# Arginines and Grease: A Nanobody Against an AraC/XylS-Type Domain

The target is the HTH araC/xylS-type domain-containing protein from Verrucomicrobiota bacterium, a member of a family best known for DNA-binding transcription regulators. The site poses a mixed chemical problem. Greasy side chains (Y13, L27, I55, V56, F63, L66, L67) lie among positively charged arginines (R16, R53, R54, R58), with the acidic E20 close by. A binder has to cover the grease without stranding the charges.

Target sequence: MFKKATGISFIDYLSRARVEKSQTLLLNPNSRISEAAFASGFHSMTNFNRAFRRIVGRSPTQFRELLPKLRRSGRNGQ

The binder is a nanobody, which reaches the target through three loops, CDR1, CDR2 and CDR3. Numbering is sequential along each chain, not an antibody scheme.

Starting binder sequence: QVQLVESGGGLVQVGGSLRLSCVVSGSFFSFNSVGWYRQAPGKRREMVADIFILDITDYAGSVKGRFTISRDNAKKTSYLQMNNVKPEDTGVYYCRLIDGGSYWGQGTQVTVSS

Computed backbone of the complex, before any changes:
């Protein structure tokens, strides 16, 4: 039912939604990457990093480096 | 099943413009990264441009300022606008969808002539 309507499993859909939320949170240059992962519903950085690379094609750190640079001090994801 | 179909390739004069399209079927599309890659004969396939969700983009240095990637989620289509083309832009252009791995189209030839 769900897979037929969307073309993907429910579990895959949830992973994509969580990764989408994490990308939005990473727009804030002051947020830590781990905080974005946790707030998006991931419980381990290993699972987060794997899902993010699978869906986005870049690591969370690489993706953040693509965002408009801000001249304010901020954390780079640690 | 995911399928990608590129179109819009052809012959273009140096300094001219060309717009490529990639229609995607069999995916959600709006949650996927989409990209354009190119390959000249005898060379490796190289990244040209990627577009992520929220329309975050990345470009190869050689095309930045000249090419623009965009997407229309309602049409499940990605576009590559190529402006001020140069001879080194000649090659086969491939659309790429990231969905647990890479899905590629068959490619569309772009030839830049003087």
């Amino acid at each position: 039912m769900f897979k037929k309507a969307t073309g993907i499993s429910f579990i895959d859909y949830l992973s994509r939604a969580r990764v989408e939320k994490s990308q939005t949170l990473l727009l804030n240059p002051n947020s830590r990457i781990s905080e974005a992962a946790f707030a998006s519903g991931f419980h381990s950085m290993t699972n987060f990093n794997r899902a993010f690379r699978r869906i986005v094609g870049r690591s969370p750190t690489q993706f953040r480096e693509l965002l408009p640079k801000l001249r304010r001090s901020g954390r780079n994801g640690q | 099943q995911v399928q990608l179909v590129e179109s819009g390739g052809g012959l273009v004069q140096v300094g001219g413009s060309l717009r490529l399209s990639c229609v995607v079927s069999g995916s959600f599309f709006s949650f996927n990264s989409v990209g354009w890659y190119r390959q000249a004969p005898g060379k490796r396939r190289e990244m040209v441009a990627d577009i992520f969700i929220l329309d975050i983009t990345d470009y190869a240095g050689s095309v930045k300022g000249r090419f623009t990637i965009s997407r229309d989620n309602a049409k499940k289509t990605s576009y590559l606008q190529m402006n001020n083309v140069k001879p080194e832009d000649t090659g086969v252009y491939y659309c790429r969808l990231i969905d647990g791995g890479s899905y590629w189209g068959q490619g569309t030839q772009v030839t830049v002539s003087s």

In the starting model, binder F28 and F31 in CDR1 lie along the target helix that carries Y13, R16 and E20. In CDR2, F52, L54 and I56 cover the greasy surface, while D50 and D58 both pair with target R58. In CDR3, I98 touches target I55 and D99 pairs with R16.

Structures and outcomes here are all computed, not measured, so whether any of these designs really binds is unknown. Each design is compared with the parent sequence, meaning the best-ranked sequence so far.

## N32L

N32 sits in CDR1. What happens when N32L replaces its polar amide with a greasy side chain of similar size?

Prediction: The design ranks level with the parent sequence, which stays as it is. N32 only grazes target R16, and L32 has no lasting contact with the target at all. Probably little changes because little was there to lose.

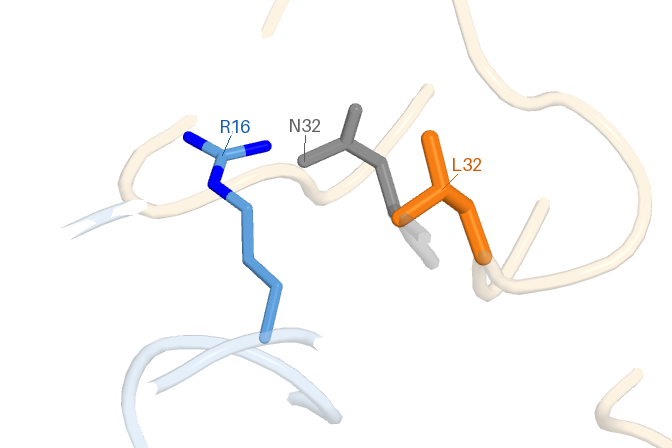
Close-up of N32L with target residue R16; the old side chain is gray, the new one orange and the target blue. Here and below, any dashes link polar atoms that lie close in one sampled model; the description keeps to bonds found in a majority of the models.

## S30Y

S30 is also in CDR1. How does S30Y, which swaps a small hydroxyl side chain for a large aromatic one that keeps a hydroxyl, compare?

Prediction: Predicted affinity rises, and Y30 joins the parent sequence. S30 makes no lasting contact with the target. Y30 lies against target E20 and hydrogen-bonds to it, while neighboring F31 gains a contact with A17. A plausible reason is that tyrosine is large enough to reach the helix and polar enough to suit an acidic residue.

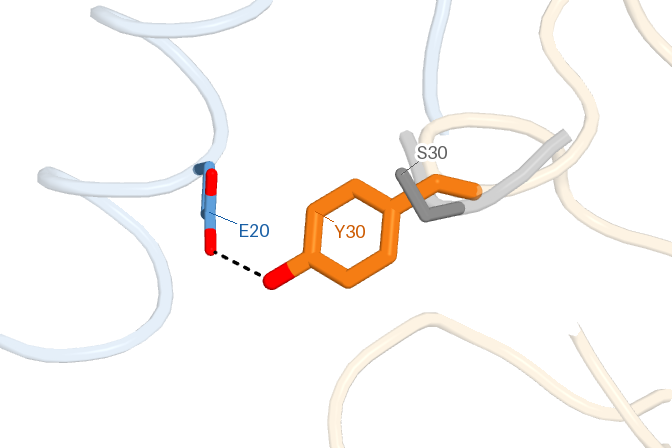
Close-up of S30Y with target residue E20.

## T57D

T57 lies in CDR2. What does T57D do by putting a negative charge there?

Prediction: This design is less likely to bind, by the model, so T57 stays in the parent sequence. T57 lightly touches target L66, and D57 loses even that. The likely trouble is that a charged side chain gains nothing from a greasy leucine.

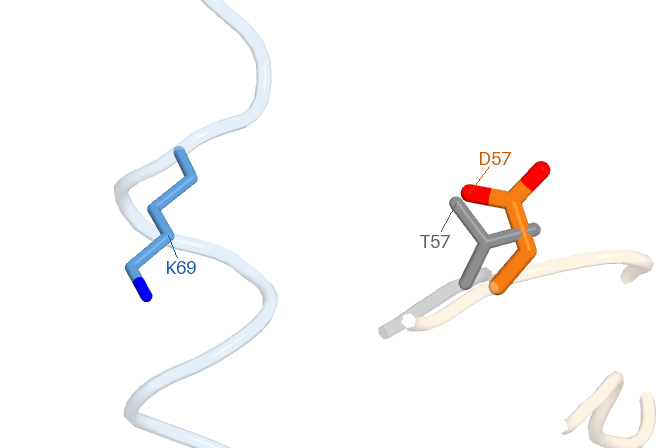
Close-up of T57D with target residue K69.

## D58Y

D58 is the next residue along CDR2. What follows from D58Y, which exchanges a small acid for a large, neutral aromatic ring?

Prediction: The design ranks worse, and the parent sequence keeps D58. That aspartate forms a salt bridge with target R58 and also touches L66. The model does not settle on a reliable placement for Y58, so its new contacts cannot be read. Losing the negative charge opposite an arginine is the simplest explanation.

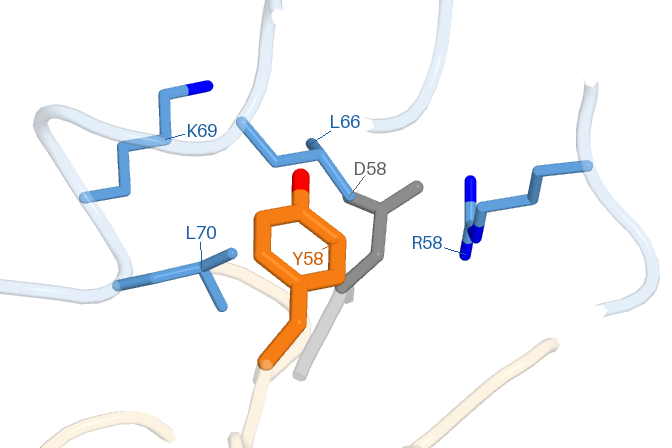
Close-up of D58Y with target residues R58, L66, K69 and L70.

## D58L

The same CDR2 position can take a smaller greasy side chain. Does D58L, with L66 nearby, change the ranking?

Prediction: Predicted affinity falls here too, and D58 remains. The salt bridge to target R58 is again what the parent sequence has at stake, and again the replacement has no dependable modelled position. Leucine might seem to suit L66, but it cannot answer the arginine's charge, which may be why it fares poorly.

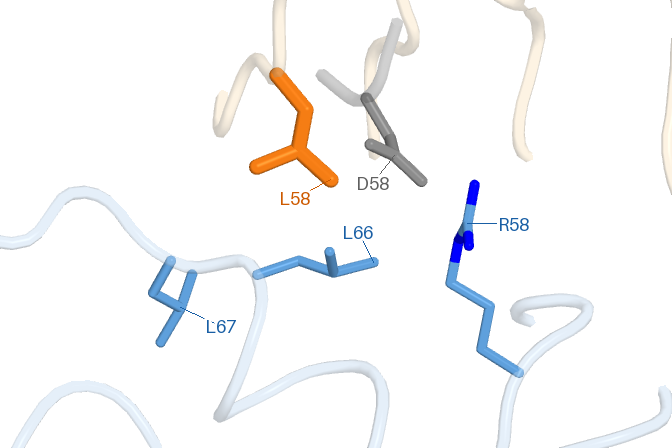
Close-up of D58L with target residues R58, L66 and L67.

## F52L

F52 sits in the middle of CDR2. What is the effect of F52L, which keeps the position greasy but removes the aromatic ring?

Prediction: The parent sequence outranks this design and is kept. F52 spans target V56, R58, F63 and L66, whereas L52 keeps only V56 and F63. L54 picks up a contact with Q23, evidently without making up the difference. The smaller side chain probably covers too little of the surface.

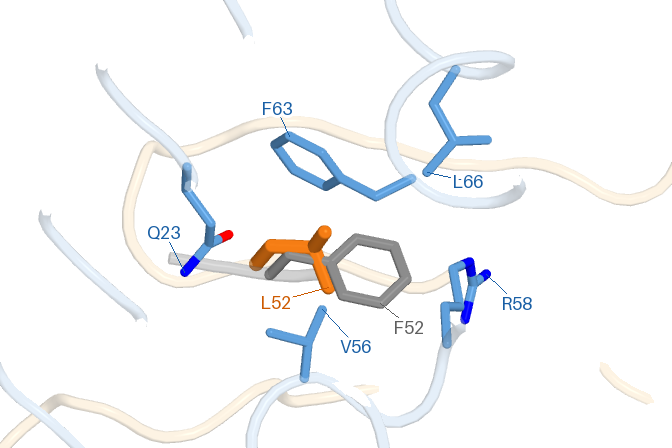
Close-up of F52L with target residues Q23, V56, R58, F63 and L66.

## S33A

S33 is in CDR1. How does S33A, which strips off the hydroxyl and leaves a small side chain, rank?

Prediction: There is no real difference in predicted affinity, and S33 stays. Its side chain hydrogen-bonds to the backbone of target V56. A33 cannot do that, but it rests against V56, and G100 in CDR3 gains a backbone-to-backbone hydrogen bond with R54. These changes may roughly cancel.

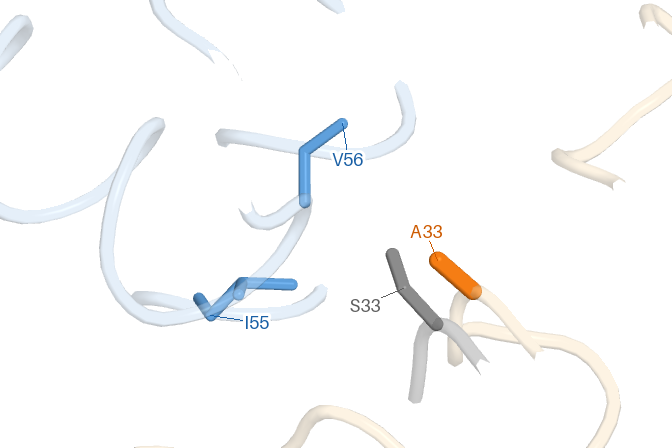
Close-up of S33A with target residues I55 and V56.

## D99G

D99 is in CDR3. What does D99G do by removing the charged side chain altogether?

Prediction: The model places this design on a par with the parent sequence, which is unchanged. D99 forms a salt bridge with target R16, while G99 only brushes R16, R54 and I55. In CDR1, Y30 gains contact with R16, but F28 and F31 both lose Y13, and F31 also loses R16. The salt bridge seems to add little net benefit, perhaps because Y30 partly takes over at R16.

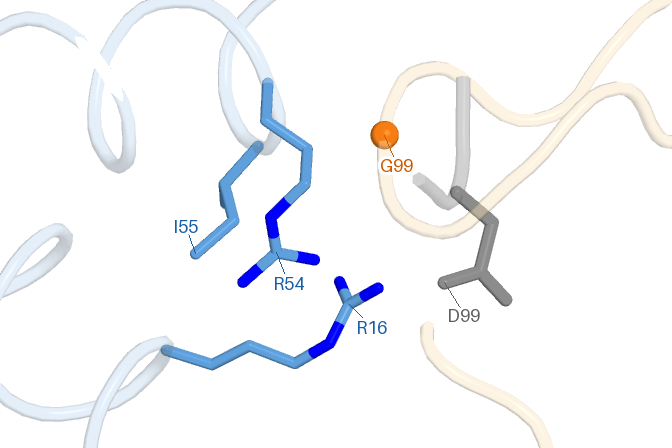
Close-up of D99G with target residues R16, R54 and I55.

## I98W

I98 is the CDR3 residue just before D99. How does I98W, which replaces a medium-sized greasy side chain with a large aromatic one, compare?

Prediction: The design ranks better, and W98 enters the parent sequence beside Y30. I98 touches target I55 and G57. W98 keeps G57 and hydrogen-bonds through its side chain to the backbone of R53 and R54. Elsewhere, L54 gains T24, and G100 gains a backbone-to-backbone hydrogen bond with R54. Tryptophan combines a broad greasy surface with one polar group, which probably suits this mixed stretch.

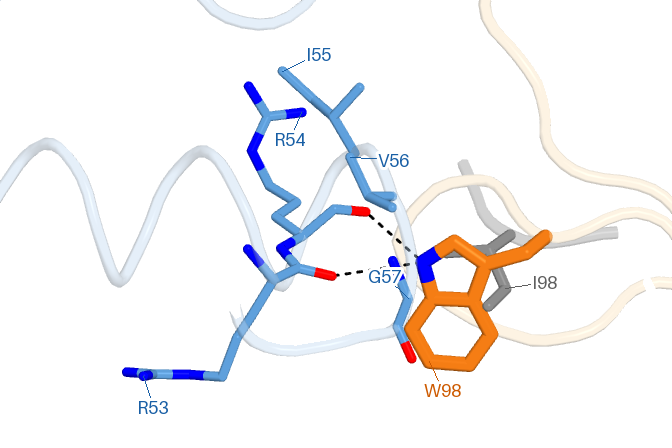
Close-up of I98W with target residues R53, R54, I55, V56 and G57.

## N32L, with Y30 and W98 in place

The CDR1 mutation N32L now meets a different parent sequence. Does the swap from amide to leucine behave as it did before?

Prediction: This time predicted affinity falls, and N32 stays. Both N32 and L32 do no more than graze target R16, so the contacts do not explain the drop. What can be said is that the same mutation ranks differently in different surroundings.

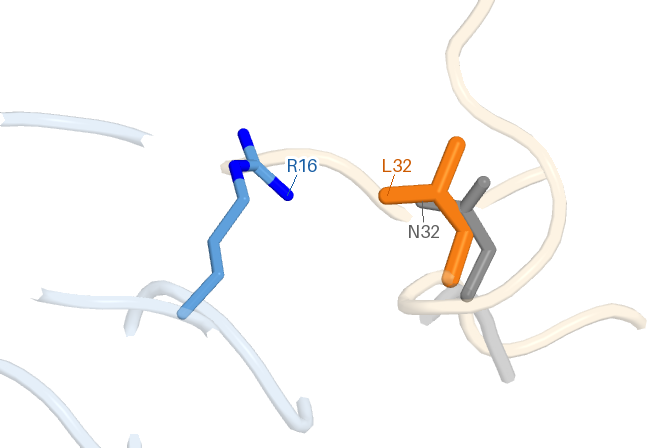
Close-up of N32L in the newer parent sequence with target residue R16.

## I56L

I56 is in CDR2. What does I56L do, given that it keeps the size and greasiness but changes where the side chain branches?

Prediction: The design is less likely to bind, by the model, and I56 is retained. I56 touches target F63, L66 and L67, but L56 keeps only F63, and neighboring F52 loses its own contact with F63. The difference in shape is the probable cause, since the two side chains are equally greasy.

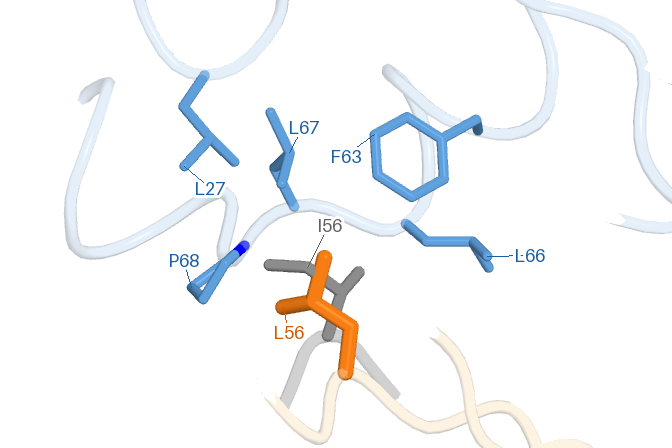
Close-up of I56L with target residues L27, F63, L66, L67 and P68.

## F31R/F52W/T57S

Three mutations arrive together: F31R in CDR1, and F52W and T57S in CDR2. What is their joint effect?

Prediction: Predicted affinity drops sharply, and none of the three is kept. F31 touches target Y13, R16, A17 and E20; F52 covers V56, R58, F63 and L66; T57 grazes L66. None of the replacements has a trustworthy modelled position. R31 would bring a positive charge near R16, a possible source of repulsion, but this design cannot separate the three contributions.

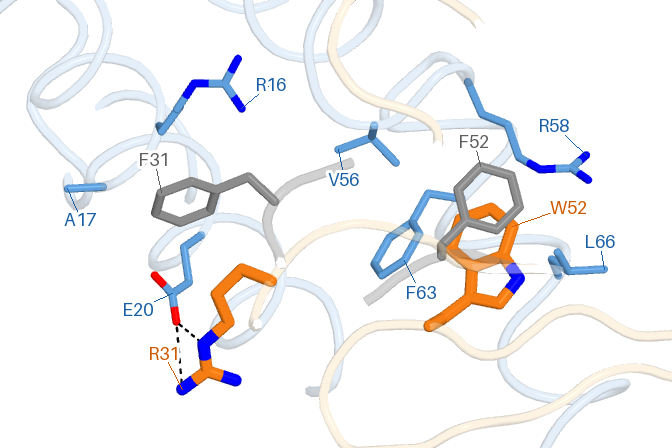
Close-up of F52W and F31R with target residues R16, A17, E20, V56, R58, F63 and L66.

## I56S

At I56 in CDR2, what happens when I56S puts a small polar side chain in place of the greasy one?

Prediction: The design ranks far below the parent sequence, which keeps I56. The isoleucine's contacts with target F63, L66 and L67 are at stake, and the model finds no dependable placement for S56. Serine is probably too small and too polar to replace isoleucine against such greasy neighbors.

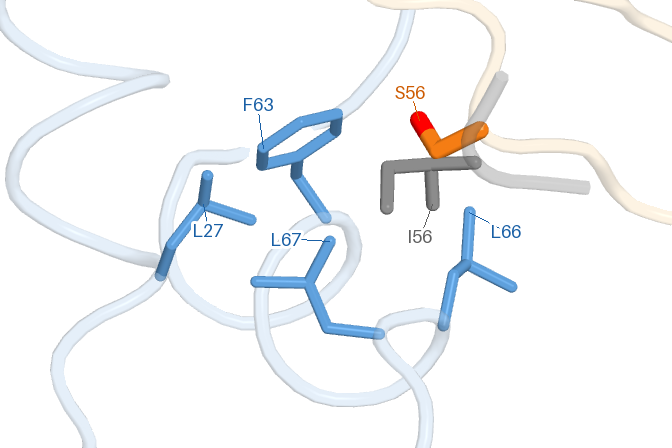
Close-up of I56S with target residues L27, F63, L66 and L67.

## F29P/L54W/D99Q

This design also combines three mutations: F29P in CDR1, L54W in CDR2 and D99Q in CDR3. How does the set rank?

Prediction: Predicted affinity rises by a large margin, and P29, W54 and Q99 all join the parent sequence. F29 has no lasting contact, and P29 only grazes target R16. L54 touches T24 and L27, while W54 reaches Q23, T24, L27, F63 and L67. At position 99, a salt bridge with R16 gives way to a hydrogen bond and close contact with the same residue.

CDR1 shifts too. The backbone of F28 gains a hydrogen bond to R16, and Y30 now lies against R16 and I55 instead of E20, while F31 loses Y13 and R16. The wider reach of W54 is the most visible gain and may matter most, but the mutations are not tested apart, so none can claim the credit.

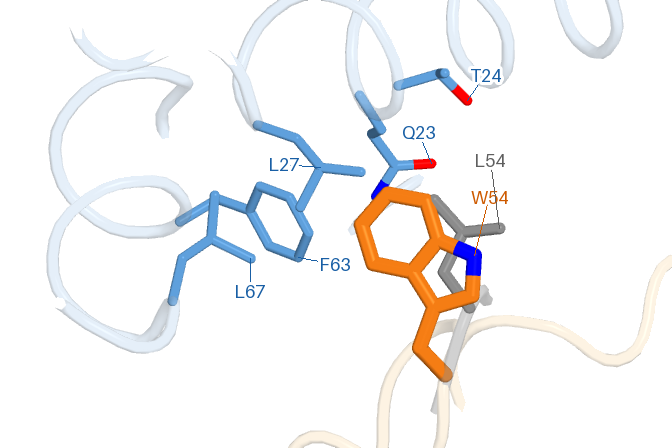
Close-up of L54W with target residues Q23, T24, L27, F63 and L67.

## I56L, beside W54

I56L returns to CDR2, now with a tryptophan two positions away. How does leucine rank in this setting?

Prediction: The two sequences come out about even, and I56 stays. I56 touches target F63, L66 and L67; L56 keeps the first two and exchanges L67 for L70. One greasy contact replaces another, which plausibly explains the tie.

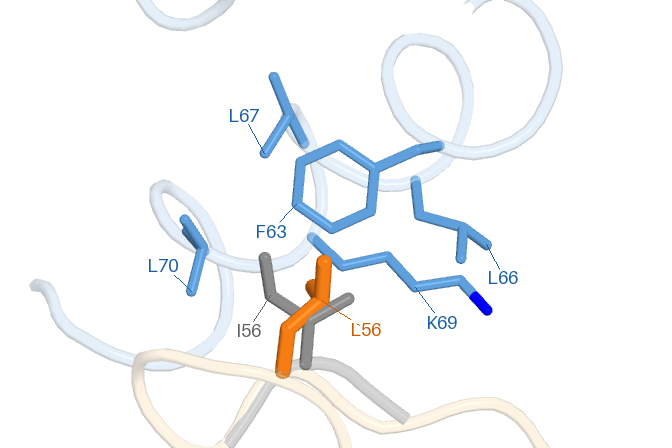
Close-up of I56L beside W54 with target residues F63, L66, L67, K69 and L70.

## F28Y

F28 is in CDR1. What does F28Y change by adding a hydroxyl to the ring?

Prediction: Predicted affinity is essentially unchanged, and the parent sequence keeps F28. Both side chains lie against target T6, I8 and Y13, and the backbone at position 28 hydrogen-bonds to R16 in both. The ring is probably what counts, with the added hydroxyl finding no new partner.

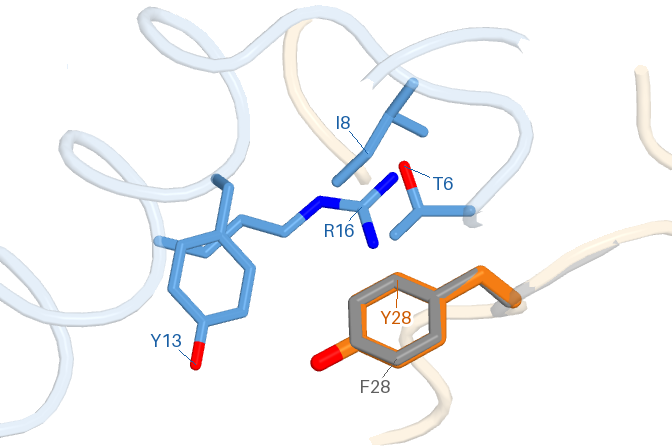
Close-up of F28Y with target residues T6, I8, Y13 and R16.

## S27D

S27 lies at the start of CDR1. What does S27D do by introducing a negative charge?

Prediction: The model sees no meaningful difference, so S27 stays. S27 brushes target T6 and G7, and D27 brushes only T6. The contact is slight either way, so the side chain probably has little influence here.

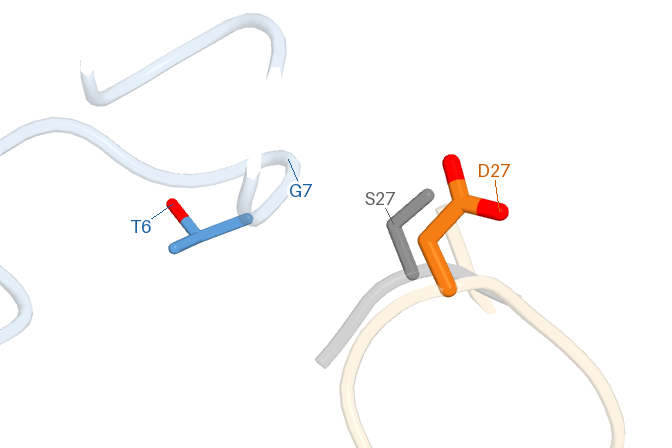
Close-up of S27D with target residues T6 and G7.

## Y30N

Position 30 in CDR1 is now a tyrosine. How does Y30N, which gives up the ring for a small amide, rank?

Prediction: This design ranks about the same, and Y30 remains. Y30 touches target R16 and I55 and hydrogen-bonds to E20, whereas N30 only grazes R16. F28 also loses T6, Y13 and its backbone hydrogen bond to R16. In return, D50 gains contact with R58, and the backbone of Q99 hydrogen-bonds to R16. Those gains may offset the losses, though the contacts alone would suggest a weaker design.

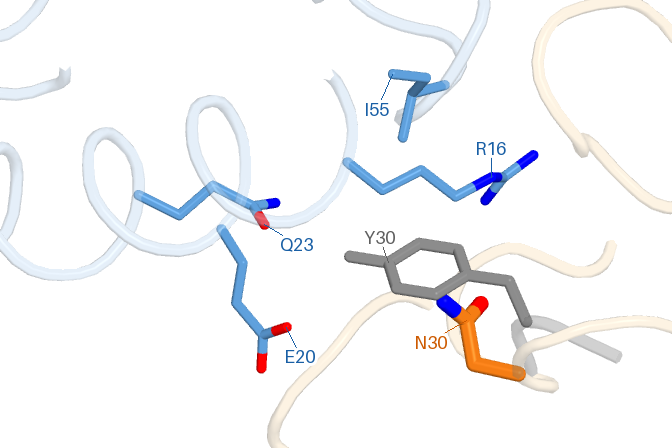
Close-up of Y30N with target residues R16, E20, Q23 and I55.

## The best-ranked design

The top design carries F29P, S30Y, L54W, I98W and D99Q, and it ranks far better than the starting binder.

Final binder sequence: QVQLVESGGGLVQVGGSLRLSCVVSGSFPYFNSVGWYRQAPGKRREMVADIFIWDITDYAGSVKGRFTISRDNAKKTSYLQMNNVKPEDTGVYYCRLWQGGSYWGQGTQVTVSS

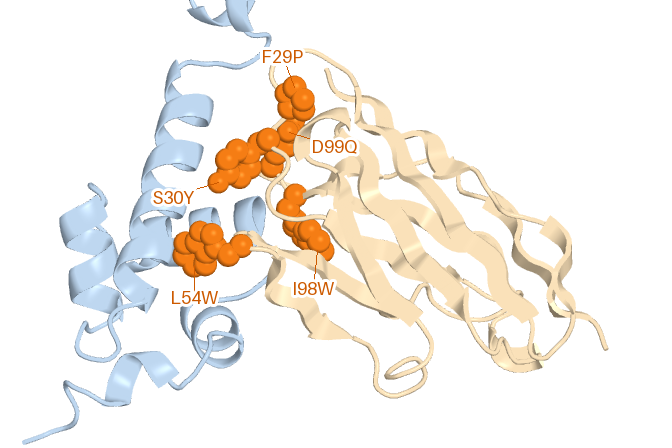
The whole final complex, with the target pale blue, the binder pale orange and the side chains that differ from the start shown as orange spheres.

## What this target wants from a binder

The predictions favor a CDR2 that is greasy at its center and acidic at its edge. Position 56 needs a greasy side chain: isoleucine is the steady choice, leucine ranks worse or level depending on its surroundings, and serine ranks far worse. Position 52 favors phenylalanine over leucine; tryptophan there appears only within a poorly ranked triple, so it is not judged alone. Position 58 favors aspartate, facing target R58, over both tyrosine and leucine. D50 pairs with the same arginine but is never tested. An aspartate at position 57 is best avoided.

In CDR3, a large aromatic side chain at position 98 is favored, since I98W ranks better by itself. Position 99 does not seem to need its charge: glycine ranks level with aspartate in an earlier parent sequence, and glutamine belongs to the strongly favored triple. W54 comes from that same triple, so its broad greasy contact is promising but not proven to be the cause.

CDR1 is more forgiving and more dependent on its surroundings. Y30 helps when it first appears, yet asparagine ranks level with it later. Positions 27, 28 and 33 each tolerate the one change tried. N32 is the safer choice over leucine, which ranks level once and worse once. F31 is best left alone, although the evidence against arginine there comes only from a combined design.

Overall, the predictions favor broad greasy and aromatic cover over L27, F63, L66 and L67, with an acid kept opposite R58. They advise against small polar side chains in the greasy center and against giving up the charge at position 58.